How do you cover a protein surface where oily side chains sit among amides and lysines? Burying the first kind is favorable, while burying the second usually calls for a polar partner. That is the problem posed by this site on the probable Fe(2+)-trafficking protein of Francisella tularensis subsp. holarctica, and our binder is a nanobody. All structures and outcomes here come from prediction, and real binding may differ.

The target: MTKVFCKKYHQELDAIPFQPLPGELGKKIHNEISNKAWQAWLAHQTILINEYRLNLIEPKAKEFLKEEMYKFLFEGKEEKPEQFSEI

The starting nanobody: QVQLVESGGGLVQAGGSLRLSCAASGSIDEDGYFGWYRQAPGKQRELVAAINHEGTPAYADSVKGRFTISRDNAKNTVYLQMNSLKPGDTAVYYCNLLDTLDFLFFSYWGQGTQVTVSS

Predicted complex (target, then binder):
């Protein structure tokens, strides 16, 4: 596995195995975010969907989740990645 | 709504081989990818191998050359061929599917299958 310097955990960790999104945001995530941090986001996304009862066909729900993803990965919000990686 | 069921785990002597299977049921977009993770007692779960929708594999350094991931899209099944097994490969192995719709991500996990490698 390729290593990246993870912007969320501030250490060198294994990269996400494949670029997770197309385009420049996907490239940024792939280059700057570890698989560990990405798994933590996936668990957090599920929590947000359930807590806010998001209707995933609505554009506002998709925009909210995209904004929360960026904040979670790049803006210093601490999470509990080990507790949610099992889901 | 995807369910993943692993099989093929067991007890094997060092140097032996096992083949794990992960059968997926339900609707799967063709853009998702599968992964095998493993977790030994007292350790964090780690990615072992992944395979994308095009059949491109990725491997952890600790298993390169010994493990081979493959997928059969007609059966919605992913396999992990494990050769030259070592006691350090002992763990519960979990199948994961990451399915993507737009930028939404749906992660599914199996219940795990135990692999035990004795010396």
């Amino acid at each position: 596995m390729t290593k990246v310097f993870c912007k969320k955990y501030h250490q060198e960790l294994d990269a996400i195995p494949f670029q997770p999104l197309p385009g420049e945001l996907g490239k940024k995530i792939h280059n700057e975010i570890s698989n560990k941090a990405w798994q933590a986001w996936l668990a957090h996304q599920t929590i947000l969907i359930n807590e806010y009862r998001l209707n995933l066909i609505e554009p506002k729900a998709k925009e909210f989740l995209k904004e929360e993803m960026y904040k979670f990965l790049f803006e210093g919000k601490e999470e509990k990645p080990e507790q949610f990686s099992e889901i | 709504q995807v369910q993943l069921v692993e099989s093929g785990g067991g007890l094997v002597q060092a140097g032996g081989s096992l083949r794990l299977s992960c059968a997926a049921s339900g609707s799967i977009d063709e853009d998702g990818y599968f992964g095998w993770y493993r977790q030994a007692p007292g350790k964090q779960r780690e990615l072992v191998a992944a395979i994308n929708h095009e059949g491109t594999p990725a491997y952890a350094d600790s298993v390169k050359g010994r493990f081979t991931i493959s997928r059969d899209n007609a059966k919605n099944t992913v396999y992990l061929q494990m050769n030259s097994l070592k006691p350090g490969d002992t763990a519960v192995y979990y199948c994961n599917l990451l399915d993507t719709l737009d930028f939404l991500f749906f992660s599914y996990w199996g219940q795990g299958t135990q692999v035990t490698v004795s010396s």

Residues are numbered sequentially along each chain, not by an antibody scheme. The binder's CDR1 and CDR2 gather around the target's P17 and F18, while CDR3 reaches L21 and the helices bearing L42 and K66. Each step mutates the best design so far, and its mutations are kept only if it ranks better.

## Step 1: Moving aromatic rings

What happens with Y33→L, A58→F and F106→M? Binder Y33 rests on target P17 and F18, A58 on F18, and F106 on L56.

Predicted binding is weaker. F58 reaches target T2 and P17, but L33 gives up P17, M106 finds no steady partner, and the backbone hydrogen bond from binder Y59 to target M1 disappears. The larger ring may displace the target's N-terminus.

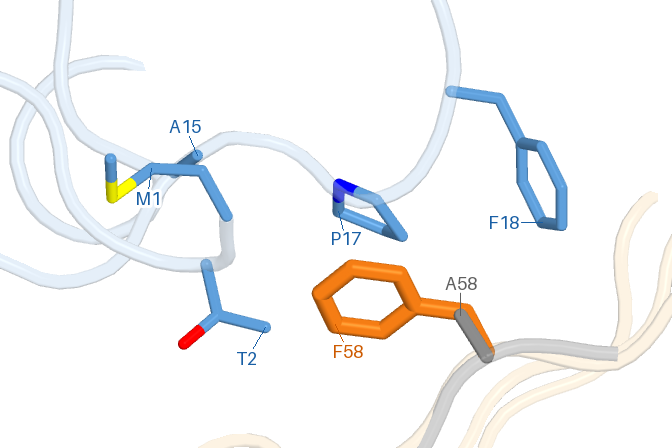
A58→F near target M1, P17 and F18, with the old side chain gray, the new one orange and target residues blue. Throughout, dashed lines are the polar contacts of just the one model drawn; only those that persist from model to model count as bonds in the text.

## Step 2: Smaller side chains

How do Y33→T, I51→V and F105→L fare? Binder Y33 covers target P17 and F18, I51 grazes F18, and F105 nestles among L21, W38, L42 and Q45.

The design ranks worse. T33 loses P17, V51 changes little, and L105 keeps its backbone hydrogen bond to Q45 but no longer packs against it. Smaller side chains probably cover these patches less completely.

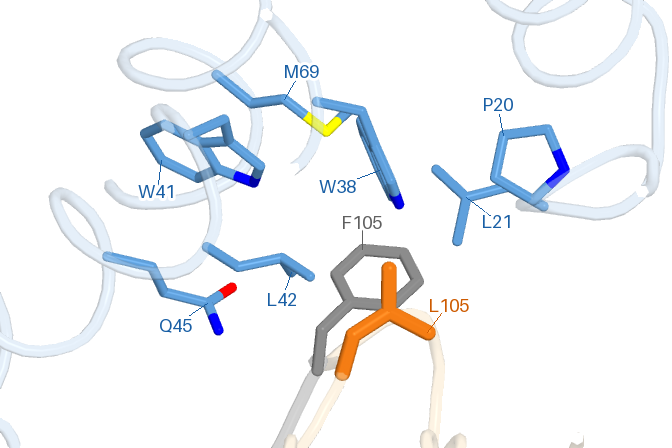
F105→L among target L21, W38, L42 and Q45.

## Step 3: Aspartate and glycine

What if A58→D comes with L98→G? Binder A58 touches target F18, and L98 lies against L42.

Predicted affinity is much lower, and the model cannot place the binder reliably. Glycine removes a hydrophobic side chain and loosens the backbone, a plausible cause, though the aspartate's share is unknown.

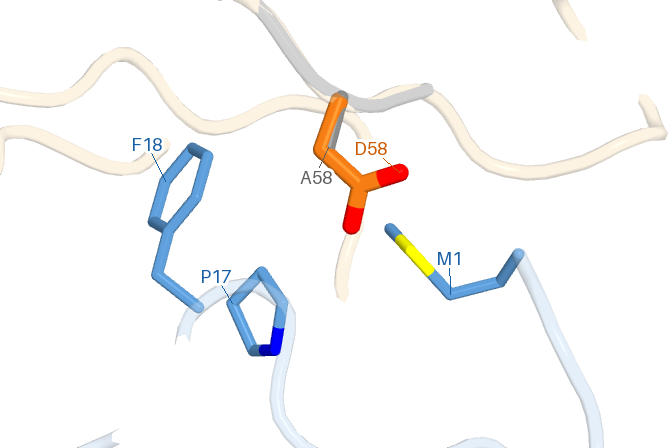
A58→D near target M1, P17 and F18, with the variant laid onto the earlier design's pose.

## Step 4: The flanks of CDR2

What comes of I51→P, Y59→K and F106→V? Binder I51 brushes target F18, Y59 bonds to M1 through its backbone, and F106 meets L56.

The design ranks far worse, with no trustworthy arrangement to inspect. Proline lacks a backbone NH and could disrupt the strand leading into CDR2.

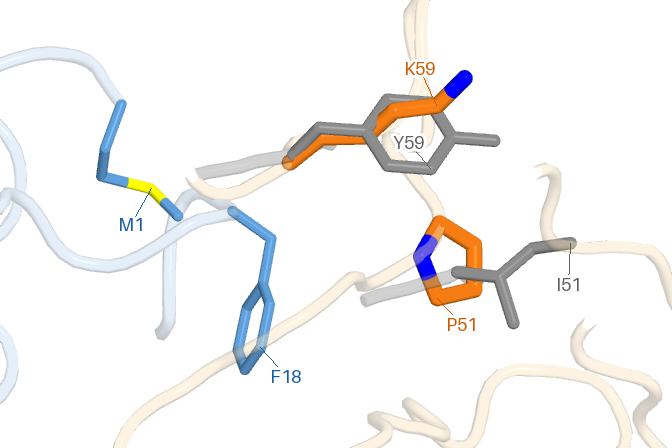
Y59→K and I51→P with target M1 and F18.

## Step 5: Hydrogen-bonding groups

How does the interface take A58→Y, L98→R and F103→Y? Binder A58 contacts target F18, L98 contacts L42, and F103 spans L21 and K66.

The modelled interface deteriorates. Each newcomer makes a hydrogen bond: Y58 to the target's T2 backbone, R98 to N35, and Y103 to K66. But position 98 leaves L42 and the Y59 bond to M1 breaks, losses that may outweigh the gains.

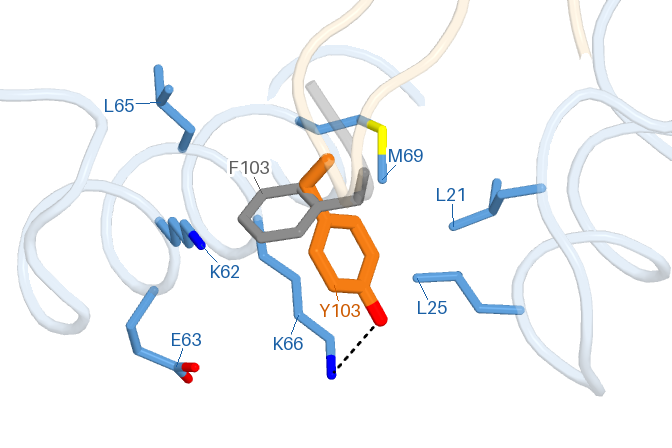
F103→Y beside target L21, K62 and K66.

## Step 6: Three aromatic positions

What about Y59→L, F103→Y and F106→S? The old residues meet the target's M1 backbone, L21 and K66, and L56, respectively.

Predicted binding is about the same, so the starting design stays. L59 preserves the backbone bond, Y103 hydrogen-bonds to target K66 and reaches M69, and S106 lets go of L56. Either the effects are small or they cancel.

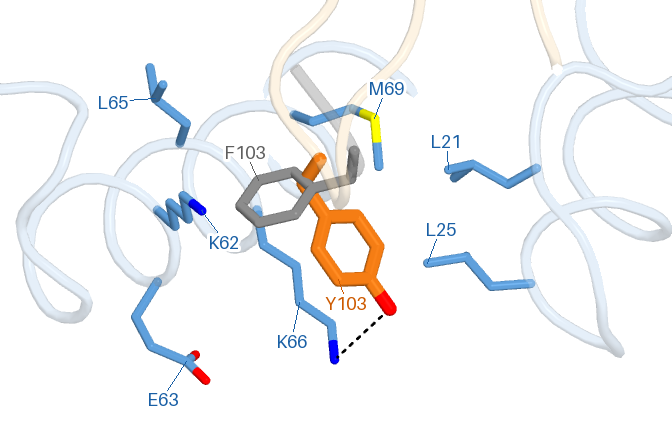
F103→Y with target L21, K66 and M69.

## Step 7: Two isoleucines

Where do T56→I and L98→I lead? Binder T56 sits against target F18, and L98 against L42.

The pair is predicted to impair binding. I98 still touches L42, but I56 only skims F18. Binder F105 and S107 gain packing on target P20 and L42, so the contacts offer no clear explanation.

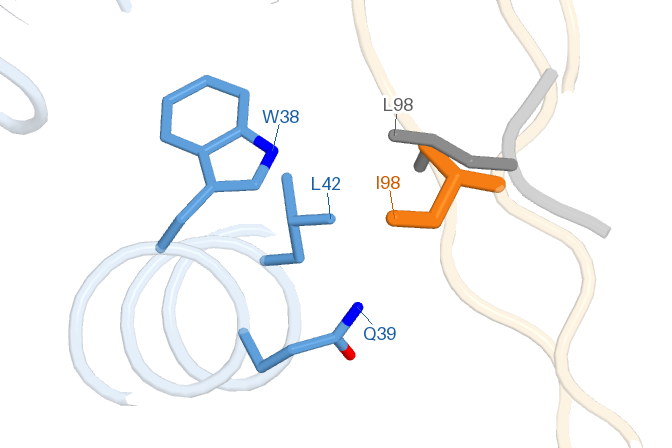
L98→I beside target W38, Q39 and L42.

## Step 8: Added bulk

What follows from A50→V, A58→V and L104→Y? Both alanines touch target F18, A50 also touches P17, and L104 meets L56.

Predicted binding is far weaker. Y104 hydrogen-bonds to the target's L56 backbone and reaches K62 and L65, and both valines contact P17 and F18. Yet binder Y33 loses P17 and Y59 loses its bond to M1, suggesting that the branched valines crowd this region.

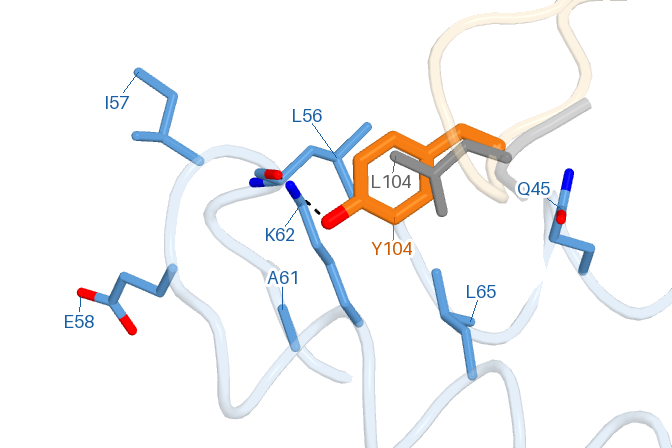
L104→Y near target L56, K62 and L65.

## Step 9: Methionine, glycine and leucine

How do A50→M, Y59→G and S107→L play out? Binder A50 lies on target P17 and F18, Y59 pairs with M1's backbone, and S107 just reaches L42.

Predicted affinity drops sharply, and the binder's placement becomes uncertain. Methionine may not fit where alanine did, and glycine could slacken the strand facing M1.

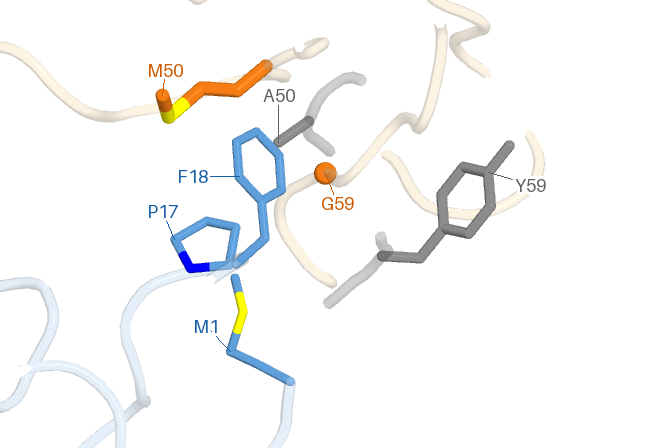
A50→M and Y59→G with target M1, P17 and F18.

## Step 10: Hydrophobic replacements

What is the effect of Y59→W, L104→M and S107→L? These binder positions bond to target M1, rest on L56 and graze L42, respectively.

The modelled interface deteriorates badly. W59 keeps the backbone bond, M104 adds target K62, and L107 settles on L42. Binder Y33 slips off P17, but the contacts hardly account for so large a drop.

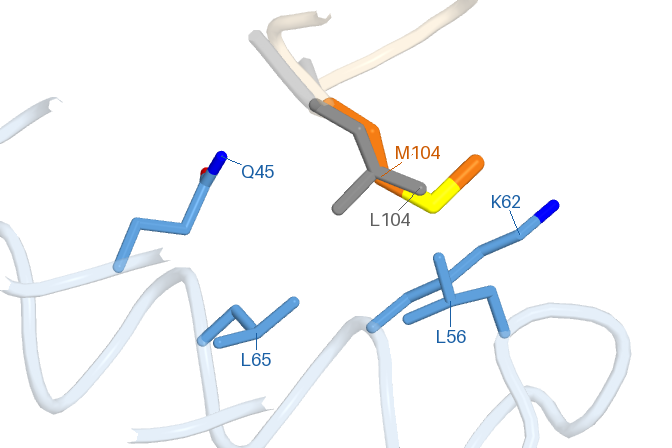
L104→M near target L56 and K62.

## Step 11: Two aspartates

What do A58→D and L101→D do together? Binder A58 touches target F18, while L101 has no steady partner.

Predicted binding is stronger, and both mutations join the best design so far. D58 shifts to target M1, D101 remains unpaired, and binder D102 loses its salt bridge to K62. Aspartate may suit the positive N-terminus at M1, or help by replacing an exposed leucine. This also casts suspicion on L98→G in step 3.

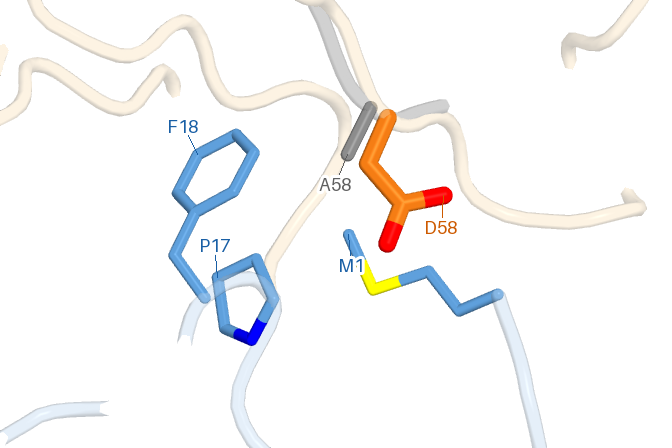
A58→D beside target M1, P17 and F18.

## Step 12: Hydroxyls and an amide

How does the design respond to P57→T, F103→Y and S107→N? Binder P57 skims target F18, F103 lies across L21 and K66, and S107 now has no steady contact.

It ranks better, and all three are carried forward. Y103 hydrogen-bonds to target K66, while N107 bonds to Q39 and packs against L42. T57 remains peripheral, and binder D102 regains its salt bridge. The likely benefit is polar pairing added without sacrificing packing.

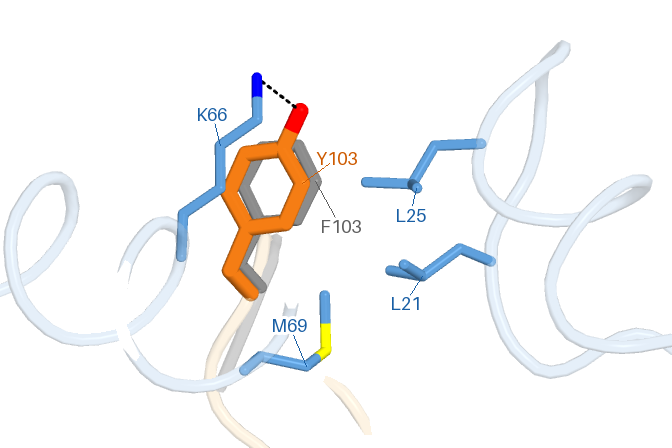
F103→Y among target L21, L25, K66 and M69.

## Step 13: Exchanging asparagines

What happens with N52→L and N107→D? Binder N52 contacts target F18, and N107 engages Q39 and L42.

Predicted affinity is lower. L52 stays on F18, which binder T56 leaves and D58 joins. D107 keeps L42 but loses the Q39 bond, perhaps because aspartate lacks the amide's hydrogen-bond donor.

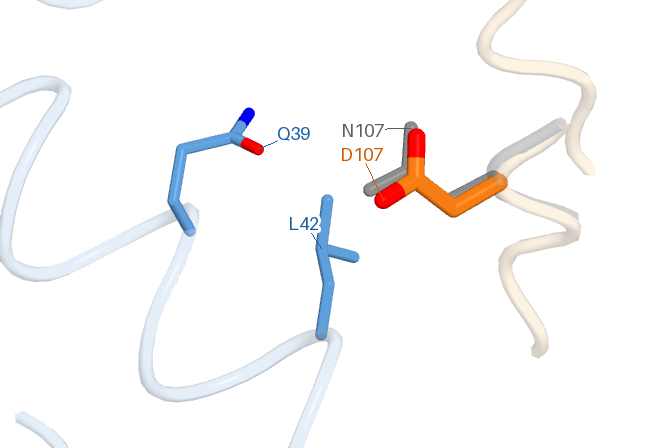
N107→D next to target Q39 and L42.

## Step 14: Less polarity

What about D58→L, L98→I and Y103→F? Binder D58 touches target M1, L98 touches L42, and Y103 lies on L21 and bonds to K66.

The set is predicted to impair binding greatly. I98 retains L42 and L58 adds P17, but F103 cannot hydrogen-bond to K66, and the Y59 bond to M1 vanishes again. Those polar losses probably contribute.

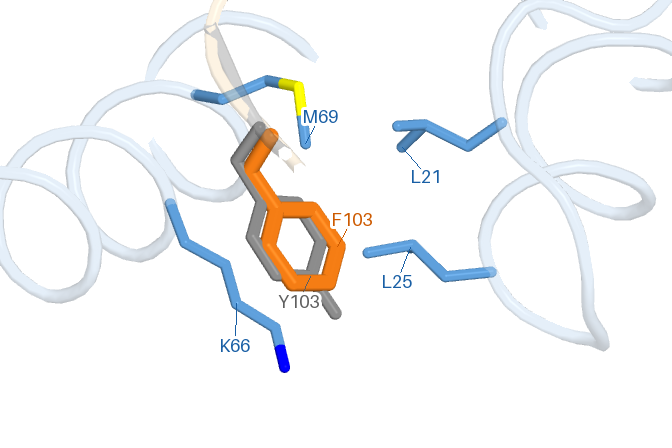
Y103→F beside target L21 and K66.

## Step 15: Around target L42

How do L98→V, F105→L and N107→D fare? All three binder residues contact L42, with F105 also meeting target L21, W38, Q45 and M69, and N107 bonding to Q39.

The design ranks far worse. V98 holds L42, but L105 loses packing on Q45 and M69, D107 loses Q39, and binder Y103 no longer packs against K66. CDR3 seems to fit less snugly overall.

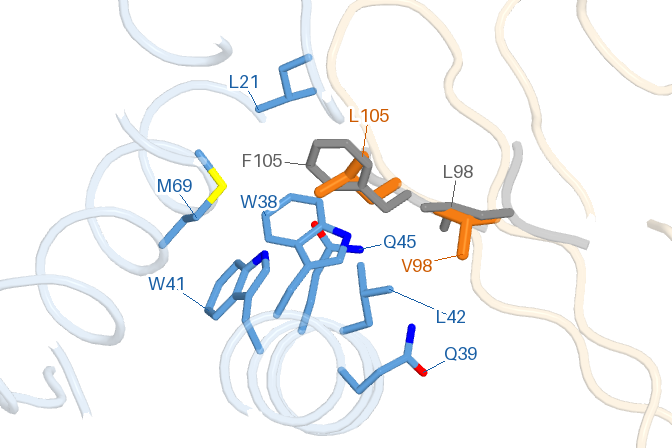
F105→L and L98→V near target W38, L42, Q45 and M69.

## Step 16: Charges and a valine

What comes of T56→D, Y103→V and F105→R? Binder T56 rests on target F18, Y103 on L21 and K66, and F105 in the pocket around W38 and L42.

Predicted binding is much weaker. D56 only brushes F18, and V103 trades its partners for K62. R105 bonds to the target's P20 backbone but abandons L42 and M69, and its charge is probably ill suited to this oily pocket.

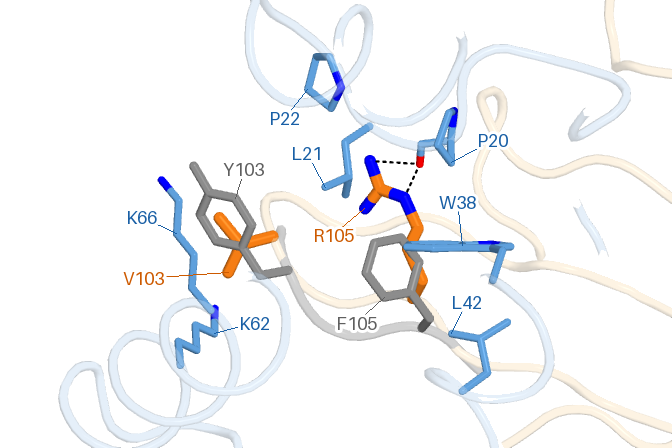
F105→R and Y103→V near target P20, W38, L42 and K62.

## Step 17: Reshaping CDR3

Where do L98→G, Y103→I and F105→N lead? Binder L98 covers target L42, Y103 spans L21 and K66, and F105 reaches from L21 to W38, L42, Q45 and M69.

Predicted affinity falls steeply. G98 has no steady contact, I103 leaves L21, and N105 packs only on W38 and L42. Uncovering so much hydrophobic surface is a likely cause.

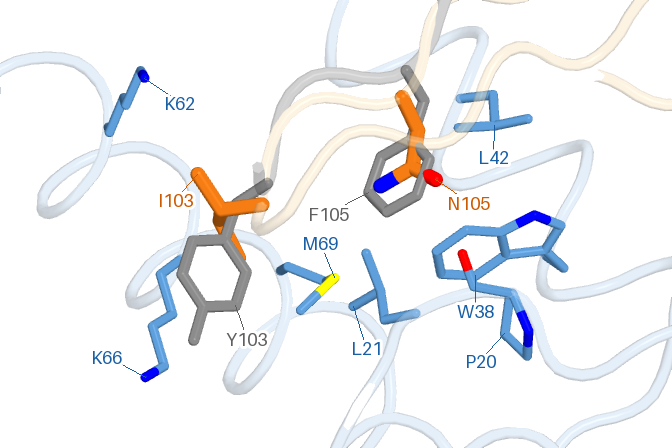
F105→N and Y103→I among target L21, W38, L42 and K66.

## Step 18: Redistributing size

What if L98→F accompanies Y103→V and N107→Q? Binder L98 meets target L42, Y103 meets L21 and K66, and N107 meets Q39 and L42.

The modelled interface deteriorates. F98 adds W38 and Q107 preserves both partners, but V103 loses L21 and the hydrogen bond to K66. That makes the valine the leading suspect.

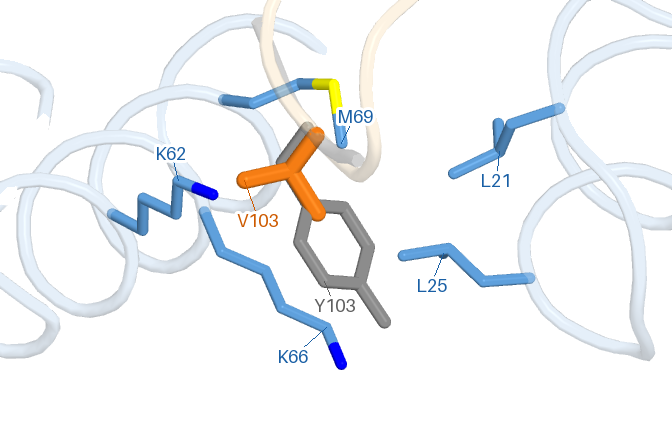
Y103→V near target L21, K62 and K66.

## Step 19: Two acids and a leucine

What do D29→S, L98→Y and D102→G bring? Binder D29 has no steady partner, L98 touches target L42, and D102 forms a salt bridge with K62.

The combination is predicted to improve binding, and it is kept. Y98 packs on target P20, W38 and L42 and hydrogen-bonds to P20's backbone. S29 stays unengaged and G102 merely grazes L21, while binder D31 gains P22 and Y103 gains M69. Tyrosine's pairing of ring and hydroxyl is a plausible reason, though glycine may also let the loop settle.

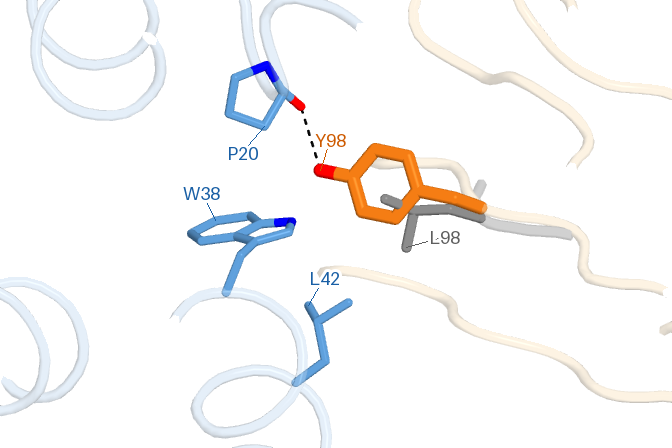
L98→Y against target P20, W38 and L42.

## What the target wants

The best design overall combines steps 11, 12 and 19, and ranks far better than the start, with a confidently modelled interface.

Its sequence: QVQLVESGGGLVQAGGSLRLSCAASGSISEDGYFGWYRQAPGKQRELVAAINHEGTTDYADSVKGRFTISRDNAKNTVYLQMNSLKPGDTAVYYCNLYDTDGYLFFNYWGQGTQVTVSS

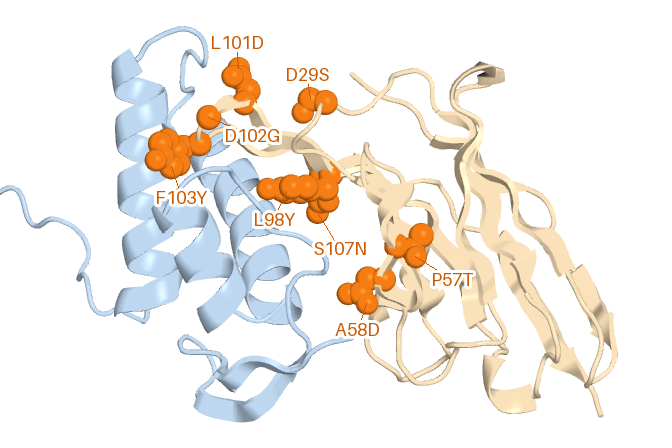
The whole final complex, with the target pale blue, the binder pale orange and side chains that differ from the start as orange spheres.

The predictions favor aromatic rings in CDR3: F105 among target L21, W38, L42, Q45 and M69, Y98 between P20 and L42, and Y103 across L21, L25, K66 and M69. Y103's hydrogen bond to K66 is absent from the final model, so its packing looks more dependable. Alongside them, the favored design has an amide at binder 107 for target Q39 and leucine at 104 for L56. The salt bridge to K62 appears dispensable.

Around target P17 and F18, the predictions favor retaining binder Y33, N52, T56 and the small A50. Framework Y37 bonds to target N35 and Q39, while L47, D58, D61 and the backbone of Y59 hold M1.

They disfavor smaller or charged replacements for the CDR3 rings, glycine at 98, and larger hydrophobic or aromatic residues at 58, which consistently accompany loss of the Y59 bond to M1. Because every mutation comes with others, these preferences are inferred from patterns, and none is established for a single residue.